# Substitutions in a minibinder for a 4'-phosphopantetheinyl transferase

The target is a 4'-phosphopantetheinyl transferase superfamily protein from Solirubrobacter.

Target sequence: MNVLLIEGPDPAALRARARTLGGQSRSYCAPYAVVAFHDGPVGVDIERVVDCDDRFAASITTPSERVPRDAAEIISLWSSKEALAKALGDAVAYDPRRLESPAAWRNGVNGAWHAQALTLPDGFRGWVCWR

Starting binder sequence: MDLDDLSDDEFEDLFDEFFDYYPELKYKFREFLNYLRHLNVKSSDEKFLEDMFKDDFGFDDFDHMPPEDKALFLAIFKRMIKSILKDAQ

The predicted pose of the binder on its target:
């Protein structure tokens, strides 16, 4: 499994570059794109850290998860679930209140699944999940 | 606009492309979808759900969106709501 970070000022050109790379999962957050390469299920996500209210933070946590308070932690939790949902094939309609965050997986592993936080520029958080 | 013809991969790319221009709308919309799942909404009254989103989850840029972007957002909204209502059955 490998993740590539690319950067460009023009969103259309950035998306075209990301598609030309031929990866199996992509995520965009201007000025960045991330592309994941894996033989099997994979999902990648990148998000900009923005101020979030407590209602949003609560809306993305399961009953057993601690509701995060810090903006970077909230966005990281959300991104981890987006990445996992993409790898599961239900990235758009999944219910984050019923999906445990892969950020809590011991050593980034849960059964056959792996998860890793991406190393990204300041102000961004991202995750990759694969099997 | 007819987004039902897009594959899931094509729709995901469209979703990400649109919300690159409207990041605040992205998280507000996700929050709204999570709220609908919490309420276990089974109604298919799309106008009621649109009005609820605008009234309770709106953001400053929505009223200033170009008409073509509003139309695209509403098409995305419709496909997402349809998927949520289908999962609730």
């Amino acid at each position: 499994m490998n993740v590539l970070l690319i950067e460009g000022p023009d969103p259309a050109a950035l998306r075209a570059r990301a598609r030309t790379l031929g990866g199996q999962s992509r995520s965009y957050c201007a000025p960045y794109a991330v592309v994941a390469f894996h033989d099997g299920p994979v999902g990648v996500d990148i998000e900009r850290v923005v101020d979030c209210d407590d209602r949003f933070a609560a809306s993305i946590t399961t009953p057993s998860e601690r509701v995060p308070r810090d903006a970077a932690e909230i966005i990281s939790l959300w991104s981890s679930k987006e990445a996992l949902a993409k790898a599961l094939g239900d990235a758009v309609a999944y219910d984050p209140r019923r999906l445990e965050s892969p950020a809590a997986w011991r050593n980034g592993v849960n059964g056959a699944w792996h998860a890793q936080a991406l190393t990204l520029p300041d102000g961004f958080r991202g995750w990759v999940c694969w099997r | 606009m007819d987004l039902d013809d897009l594959s899931d991969d094509e729709f995901e790319d469209l979703f990400d492309e649109f919300f690159d221009y409207y990041p605040e709308l992205k998280y507000k919309f996700r929050e709204f979808l999570n709220y609908l799942r919490h309420l276990n909404v089974k109604s298919s009254d799309e106008k009621f759900l649109e009005d609820m989103f605008k009234d309770d989850f709106g953001f400053d840029d929505f009223d200033h969106m170009p008409p073509e972007d509003k139309a695209l957002f509403l098409a995305i909204f419709k496909r997402m709501i349809k998927s949520i209502l289908k999962d609730a059955q």

Every structure and binding outcome here is a computed prediction, with no experimental measurement behind it.

## Tyrosine 21 to isoleucine and serine 83 to tyrosine

Relative to the starting binder, which serves as the reference, this pair is likely neutral for binding. In the binder's first helix, Tyr21 only grazes target Pro11, and isoleucine finds no lasting contact. In the fourth helix, Tyr83 rests against target Ala93, which serine scarcely reaches. The small loss and gain may cancel, and neither substitution is kept.

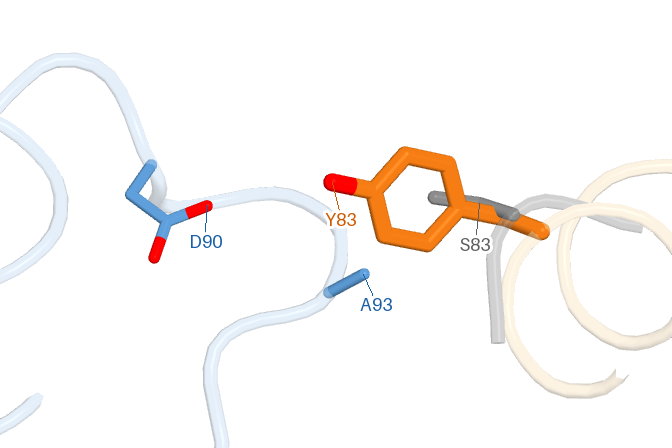
Serine 83 to tyrosine near target Asp90 and Ala93, with the old side chain gray, the new one orange and target residues blue. Dashes in these pictures mark polar contacts in a single prediction; some don't hold up in repeat predictions, and the text doesn't count them.

## Aspartate 13 to glutamate

This candidate's predicted grip on the target is no tighter or looser than before. Asp13, in the first helix, forms a salt bridge with target Arg19, and the longer glutamate also reaches target Arg26. Exposed salt bridges often add little because water competes for the charges, which may apply here. Asp13 stays.

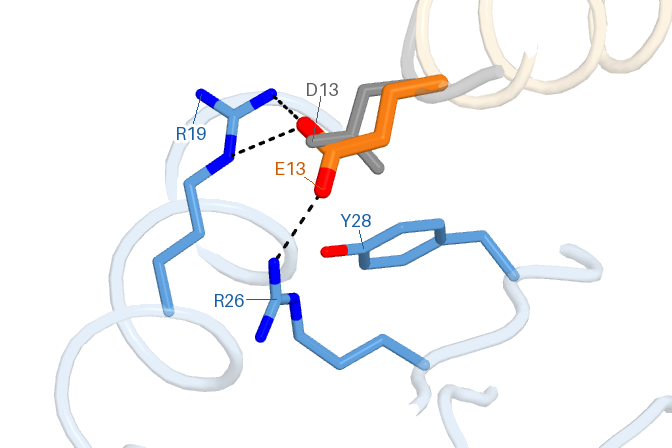
Aspartate 13 to glutamate, with target Arg19, Arg26 and Tyr28.

## Glutamate 12 to aspartate and asparagine 34 to lysine

For the binder carrying this pair, predicted association is strongly disfavored relative to the reference. No reliable bound structure emerges. In the reference, Glu12 merely brushes the target, whereas Asn34, in the second helix, hydrogen bonds to target Ser59 and lies against Pro96. A long, charged lysine may fit poorly there, though the two effects cannot be separated. Both substitutions are dropped.

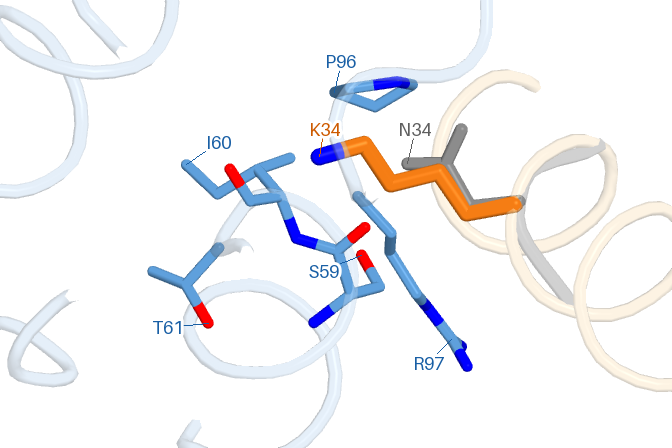
Asparagine 34 to lysine, overlaid on the reference's pose, with target Ser59, Pro96 and Arg97.

## Methionine 80 to phenylalanine

After this substitution, the binder is predicted to hold the target about as tightly as the reference does. Both side chains reach from the fourth helix to target Val92, so the aromatic ring seems only to replace one hydrophobic contact with another. Met80 stays.

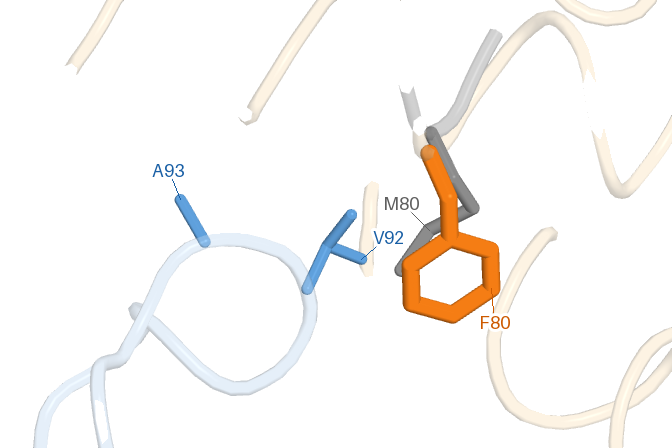
Methionine 80 to phenylalanine, with target Val92 and Ala93.

## Glutamate 12 to leucine

This substitution is likely beneficial for binding. Glutamate makes only glancing contact with target Lys86 and Ala91, while leucine settles against target Val92. Nearby, binder Asp8 also meets Val92, and binder Asp13 and Asp16 engage target Tyr28. Covering a nonpolar valine with a nonpolar side chain plausibly seats the first helix better. This candidate becomes the reference.

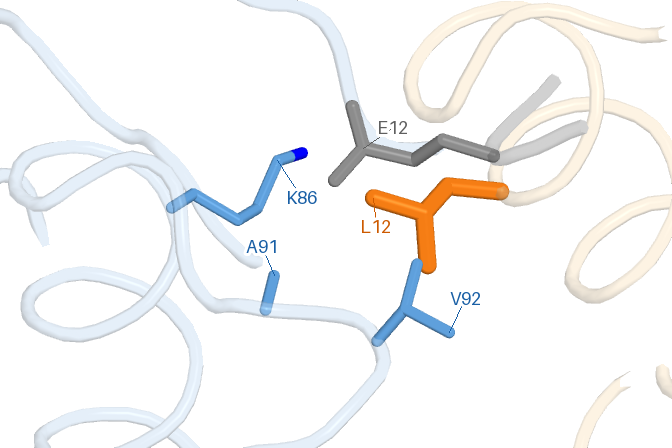
Glutamate 12 to leucine, with target Lys86, Ala91 and Val92.

## Arginine 30 to leucine and methionine 80 to arginine

This candidate's predicted grip is tighter than before. Arg30, in the second helix, lies against target Phe56 and Trp78 and pairs with Glu82. Leucine retains only the Trp78 contact, and binder Tyr27 gains a hydrogen bond to target Glu47. Arg80 has less contact with target Val92 than methionine does. Leucine may suit the aromatic surface by sparing the cost of burying a charge, but neither substitution can be credited alone. Both enter the reference.

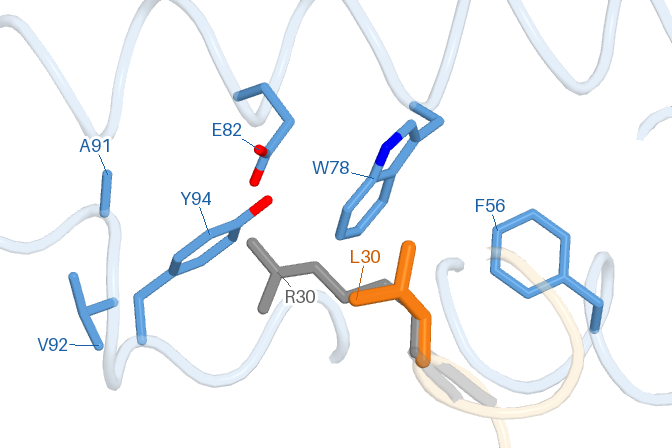
Arginine 30 to leucine, with target Phe56, Trp78 and Glu82.

## Glutamate 31 to aspartate and arginine 80 to methionine

With this pair, predicted association is disfavored relative to the reference. Like glutamate, Asp31 touches target Arg55 and Phe56, forms a salt bridge with Arg55 and sits near the like-charged Asp53. Met80 restores packing against target Val92. These contacts do not explain the decline, and the reference is unchanged.

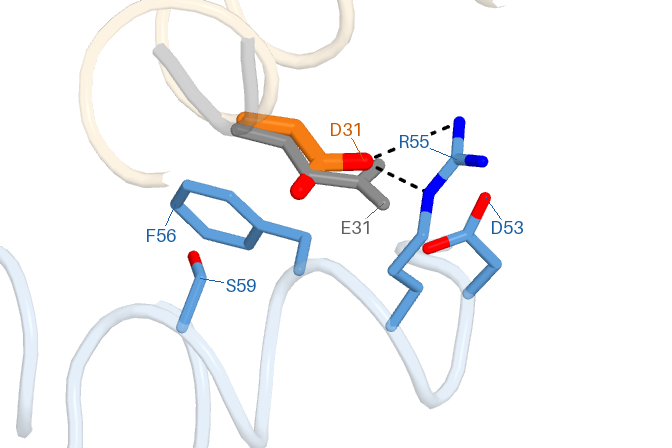
Glutamate 31 to aspartate, with target Asp53, Arg55 and Phe56.

## Aspartate 16 to glutamate and histidine 38 to serine

After these substitutions, the binder is expected to hold on about as tightly as the reference does. Glu16 preserves aspartate's hydrogen bond to the backbone of target Tyr28 and adds one to Ser27, but approaches the negatively charged target Asp45. Ser38 gives up histidine's hydrogen bond and packing with target Arg97. Gains and losses may balance, and neither substitution is kept.

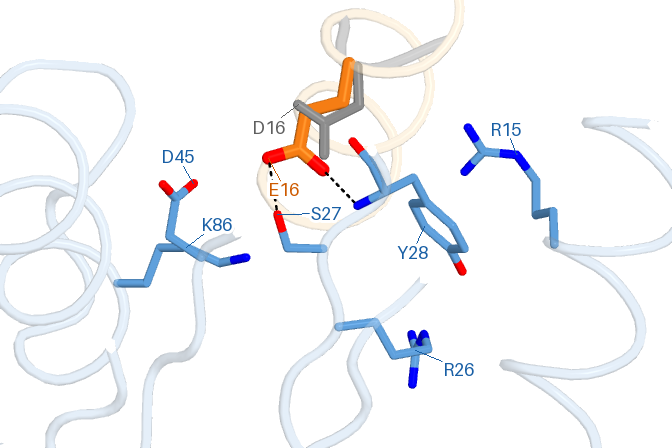
Aspartate 16 to glutamate, with target Ser27, Tyr28 and Asp45.

## Glutamate 31 to tyrosine and arginine 37 to glutamate

This pair is likely very detrimental to binding. Tyr31 lies against target Arg55, Phe56 and Ser59 but cannot form the salt bridge with Arg55. Further along the second helix, Glu37 loses arginine's hydrogen bond to the backbone of target Tyr94 and places an acid beside target Asp95. Either change in charge could be responsible, and both are discarded.

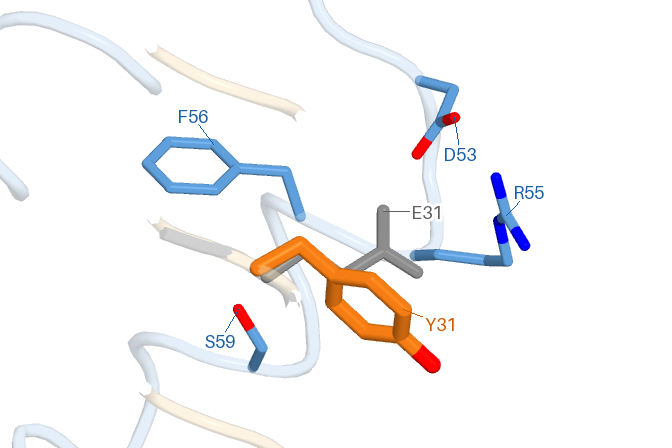
Glutamate 31 to tyrosine, with target Arg55, Phe56 and Ser59.

## Aspartate 13 to glutamate, with Leu12 and Leu30 present

The predicted grip is no tighter or looser than before. Glutamate preserves aspartate's contacts with target Arg19 and Tyr28 and adds a salt bridge with Arg26, again without evident benefit. Asp13 stays.

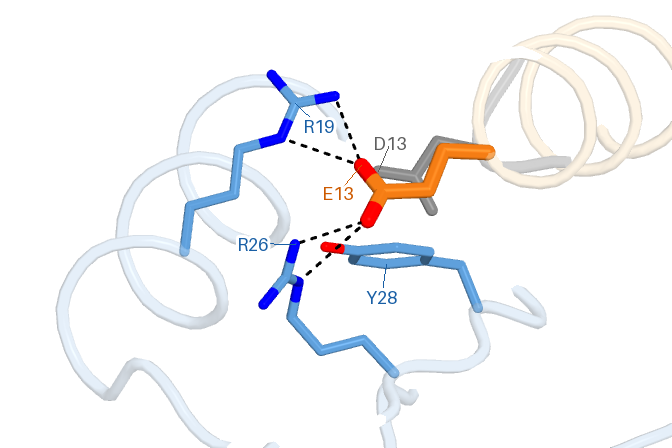
Aspartate 13 to glutamate, with target Arg19, Arg26 and Tyr28.

## Aspartate 20 to asparagine and lysine 26 to glutamate

For the binder carrying this pair, predicted association is heavily disfavored relative to the reference. Its position on the target cannot be modelled with confidence. In the reference, binder Asp20 pairs with target Arg15, and binder Lys26 with target Glu47. Neutralizing the first charge and reversing the second would remove salt bridges from neighboring binder helices, a plausible cause of the loss. Neither substitution is kept.

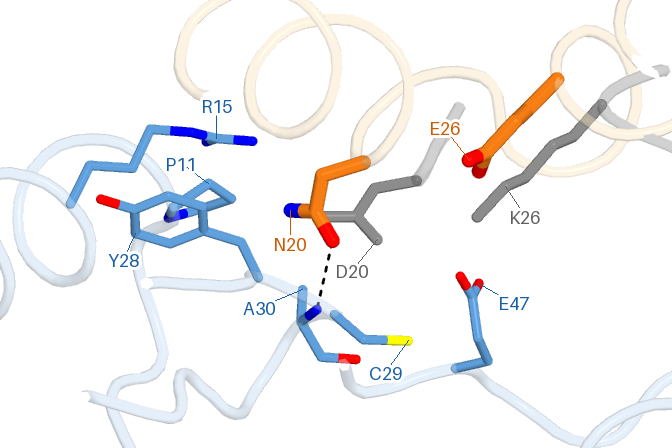
Aspartate 20 to asparagine and lysine 26 to glutamate, with target Arg15, Ala30 and Glu47.

## Glutamate 31 to lysine

After this substitution, the binder is predicted to hold on far more loosely than the reference does. No dependable complex is obtained. Lysine would put a positive charge beside target Arg55, where glutamate forms a salt bridge. Together with the aspartate and tyrosine candidates, this suggests that the site prefers both glutamate's charge and its reach, although only lysine is tested alone. Glu31 stays.

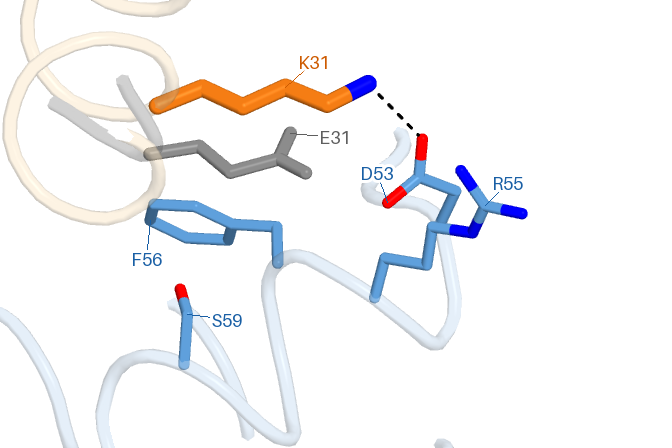
Glutamate 31 to lysine, with target Asp53, Arg55 and Phe56.

## Serine 83 to alanine and aspartate 87 to lysine

This pair is likely beneficial for binding. Near the end of the fourth helix, Asp87 hardly reaches target Ala93, whereas lysine lies against it and forms a salt bridge with target Asp90. Ala83, like serine, touches the target only lightly. The new charge pairing is the more obvious explanation, though alanine may also help by favoring the helix. Both enter the reference.

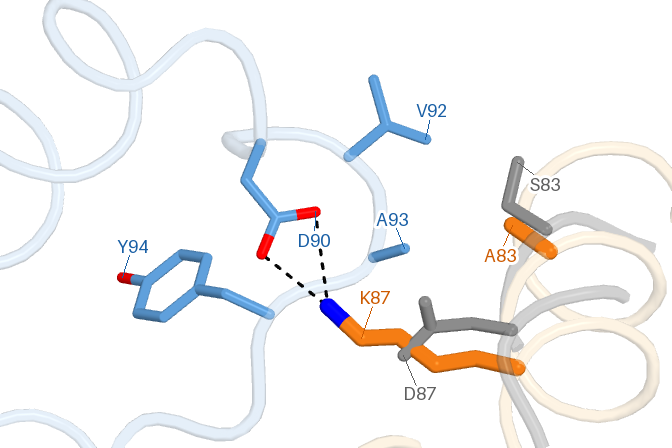
Serine 83 to alanine and aspartate 87 to lysine, with target Asp90, Val92 and Ala93.

## Aspartate 13 to glutamate, with Ala83 and Lys87 present

The predicted grip is once more no tighter or looser than before. Beyond aspartate's contacts with target Arg19 and Tyr28, glutamate pairs with Arg26 and hydrogen bonds to Tyr28. Either acid appears to satisfy this basic patch, so Asp13 stays.

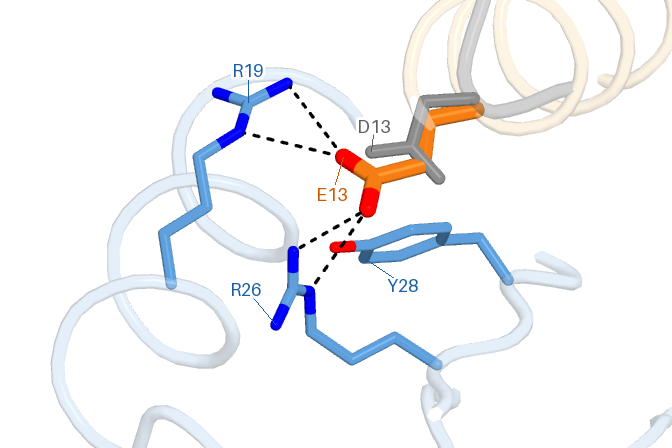
Aspartate 13 to glutamate, with target Arg19, Arg26 and Tyr28.

## Lysine 26 to isoleucine and alanine 83 to proline

With this pair, predicted association is strongly disfavored relative to the reference. Ile26 forfeits the salt bridge with target Glu47 and finds no steady partner. Pro83 presses more closely on target Ala93 than alanine does, but binder Arg80 loses a hydrogen bond to the backbone of target Val92, and binder Lys87 releases target Asp90 and Ala93. Proline lacks a backbone amide hydrogen and may distort the fourth helix. Either substitution could be costly, and both are dropped.

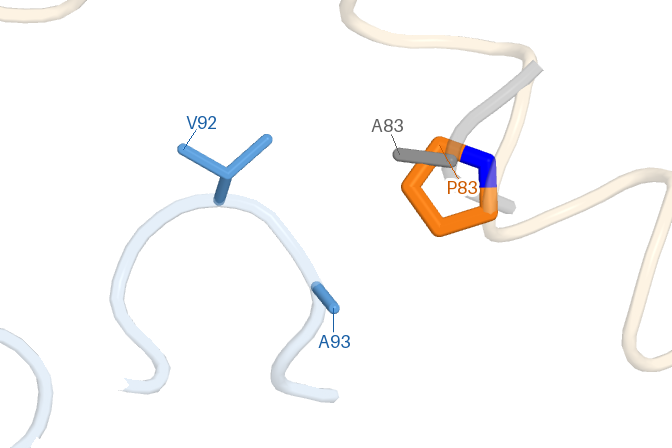
Alanine 83 to proline, with target Val92 and Ala93.

## Arginine 37 to alanine

After this substitution, the binder is predicted to hold on more tightly than the reference does. Alanine gives up the hydrogen bond to the backbone of target Tyr94 but still touches Asp95, and neighboring binder His38 now hydrogen bonds to that aspartate. A small, neutral side chain may let the helix settle against this target loop, an advantage the earlier glutamate would not offer. This candidate becomes the reference.

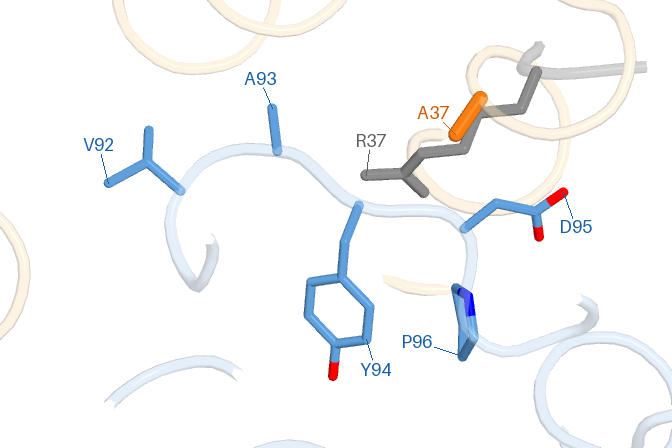
Arginine 37 to alanine, with target Tyr94, Asp95 and Pro96.

## Leucine 49 to histidine

This substitution is likely detrimental to binding. Neither side chain, in the third helix, makes sustained contact with the target. Elsewhere, binder Tyr27 loses contact with target Cys52, and binder Lys87 loses a hydrogen bond to the backbone of target Ala93. The effect is presumably indirect, perhaps through the binder's own packing. Leu49 stays.

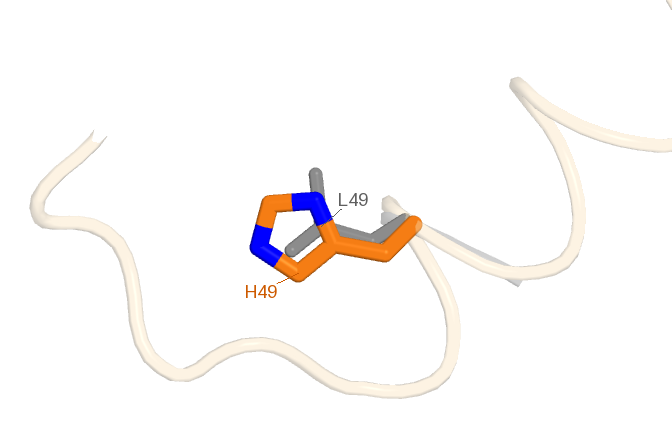
Leucine 49 to histidine, with no target residue near enough to be drawn.

## What the target asks of a binder

The best design carries Leu12, Leu30, Ala37, Arg80, Ala83 and Lys87. It is predicted to bind far better than the starting binder, and its interface is modelled with confidence.

Final binder sequence: MDLDDLSDDEFLDLFDEFFDYYPELKYKFLEFLNYLAHLNVKSSDEKFLEDMFKDDFGFDDFDHMPPEDKALFLAIFKRRIKAILKKAQ

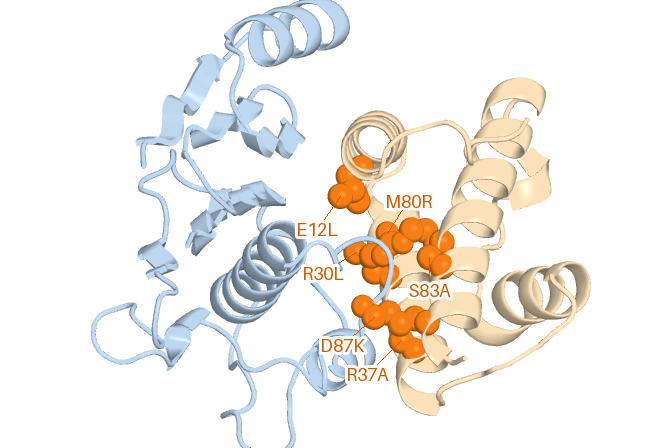
The final complex, with the target pale blue, the binder pale orange and side chains that differ from the start as orange spheres.

The predictions favor nonpolar side chains over the target's hydrophobic patches. Binder Phe11 and Leu12 cover target Val92, binder Leu30 meets target Trp78, and binder Tyr27 lies against target Val50, Phe56 and Ile75.

Around these patches, they favor complementary charges: glutamate at binder position 31 for target Arg55, either acid at 13 for target Arg19 and Arg26, aspartate at 20 for target Arg15, and lysines at 26 and 87 for target Glu47 and Asp90. Binder Asn34 hydrogen bonds to target Ser59, and a small residue at 37 suits the loop around target Asp95. Support for positions 20, 26, 30, 34 and 87 comes only from paired substitutions.

The predictions argue against a positive charge at binder position 31 and histidine at 49, and less certainly against lysine at 34, an acid at 37, proline at 83 or removal of the charges at 20 and 26. Lengthening the acid at 13 or adding an aromatic ring at 80 brings no predicted gain.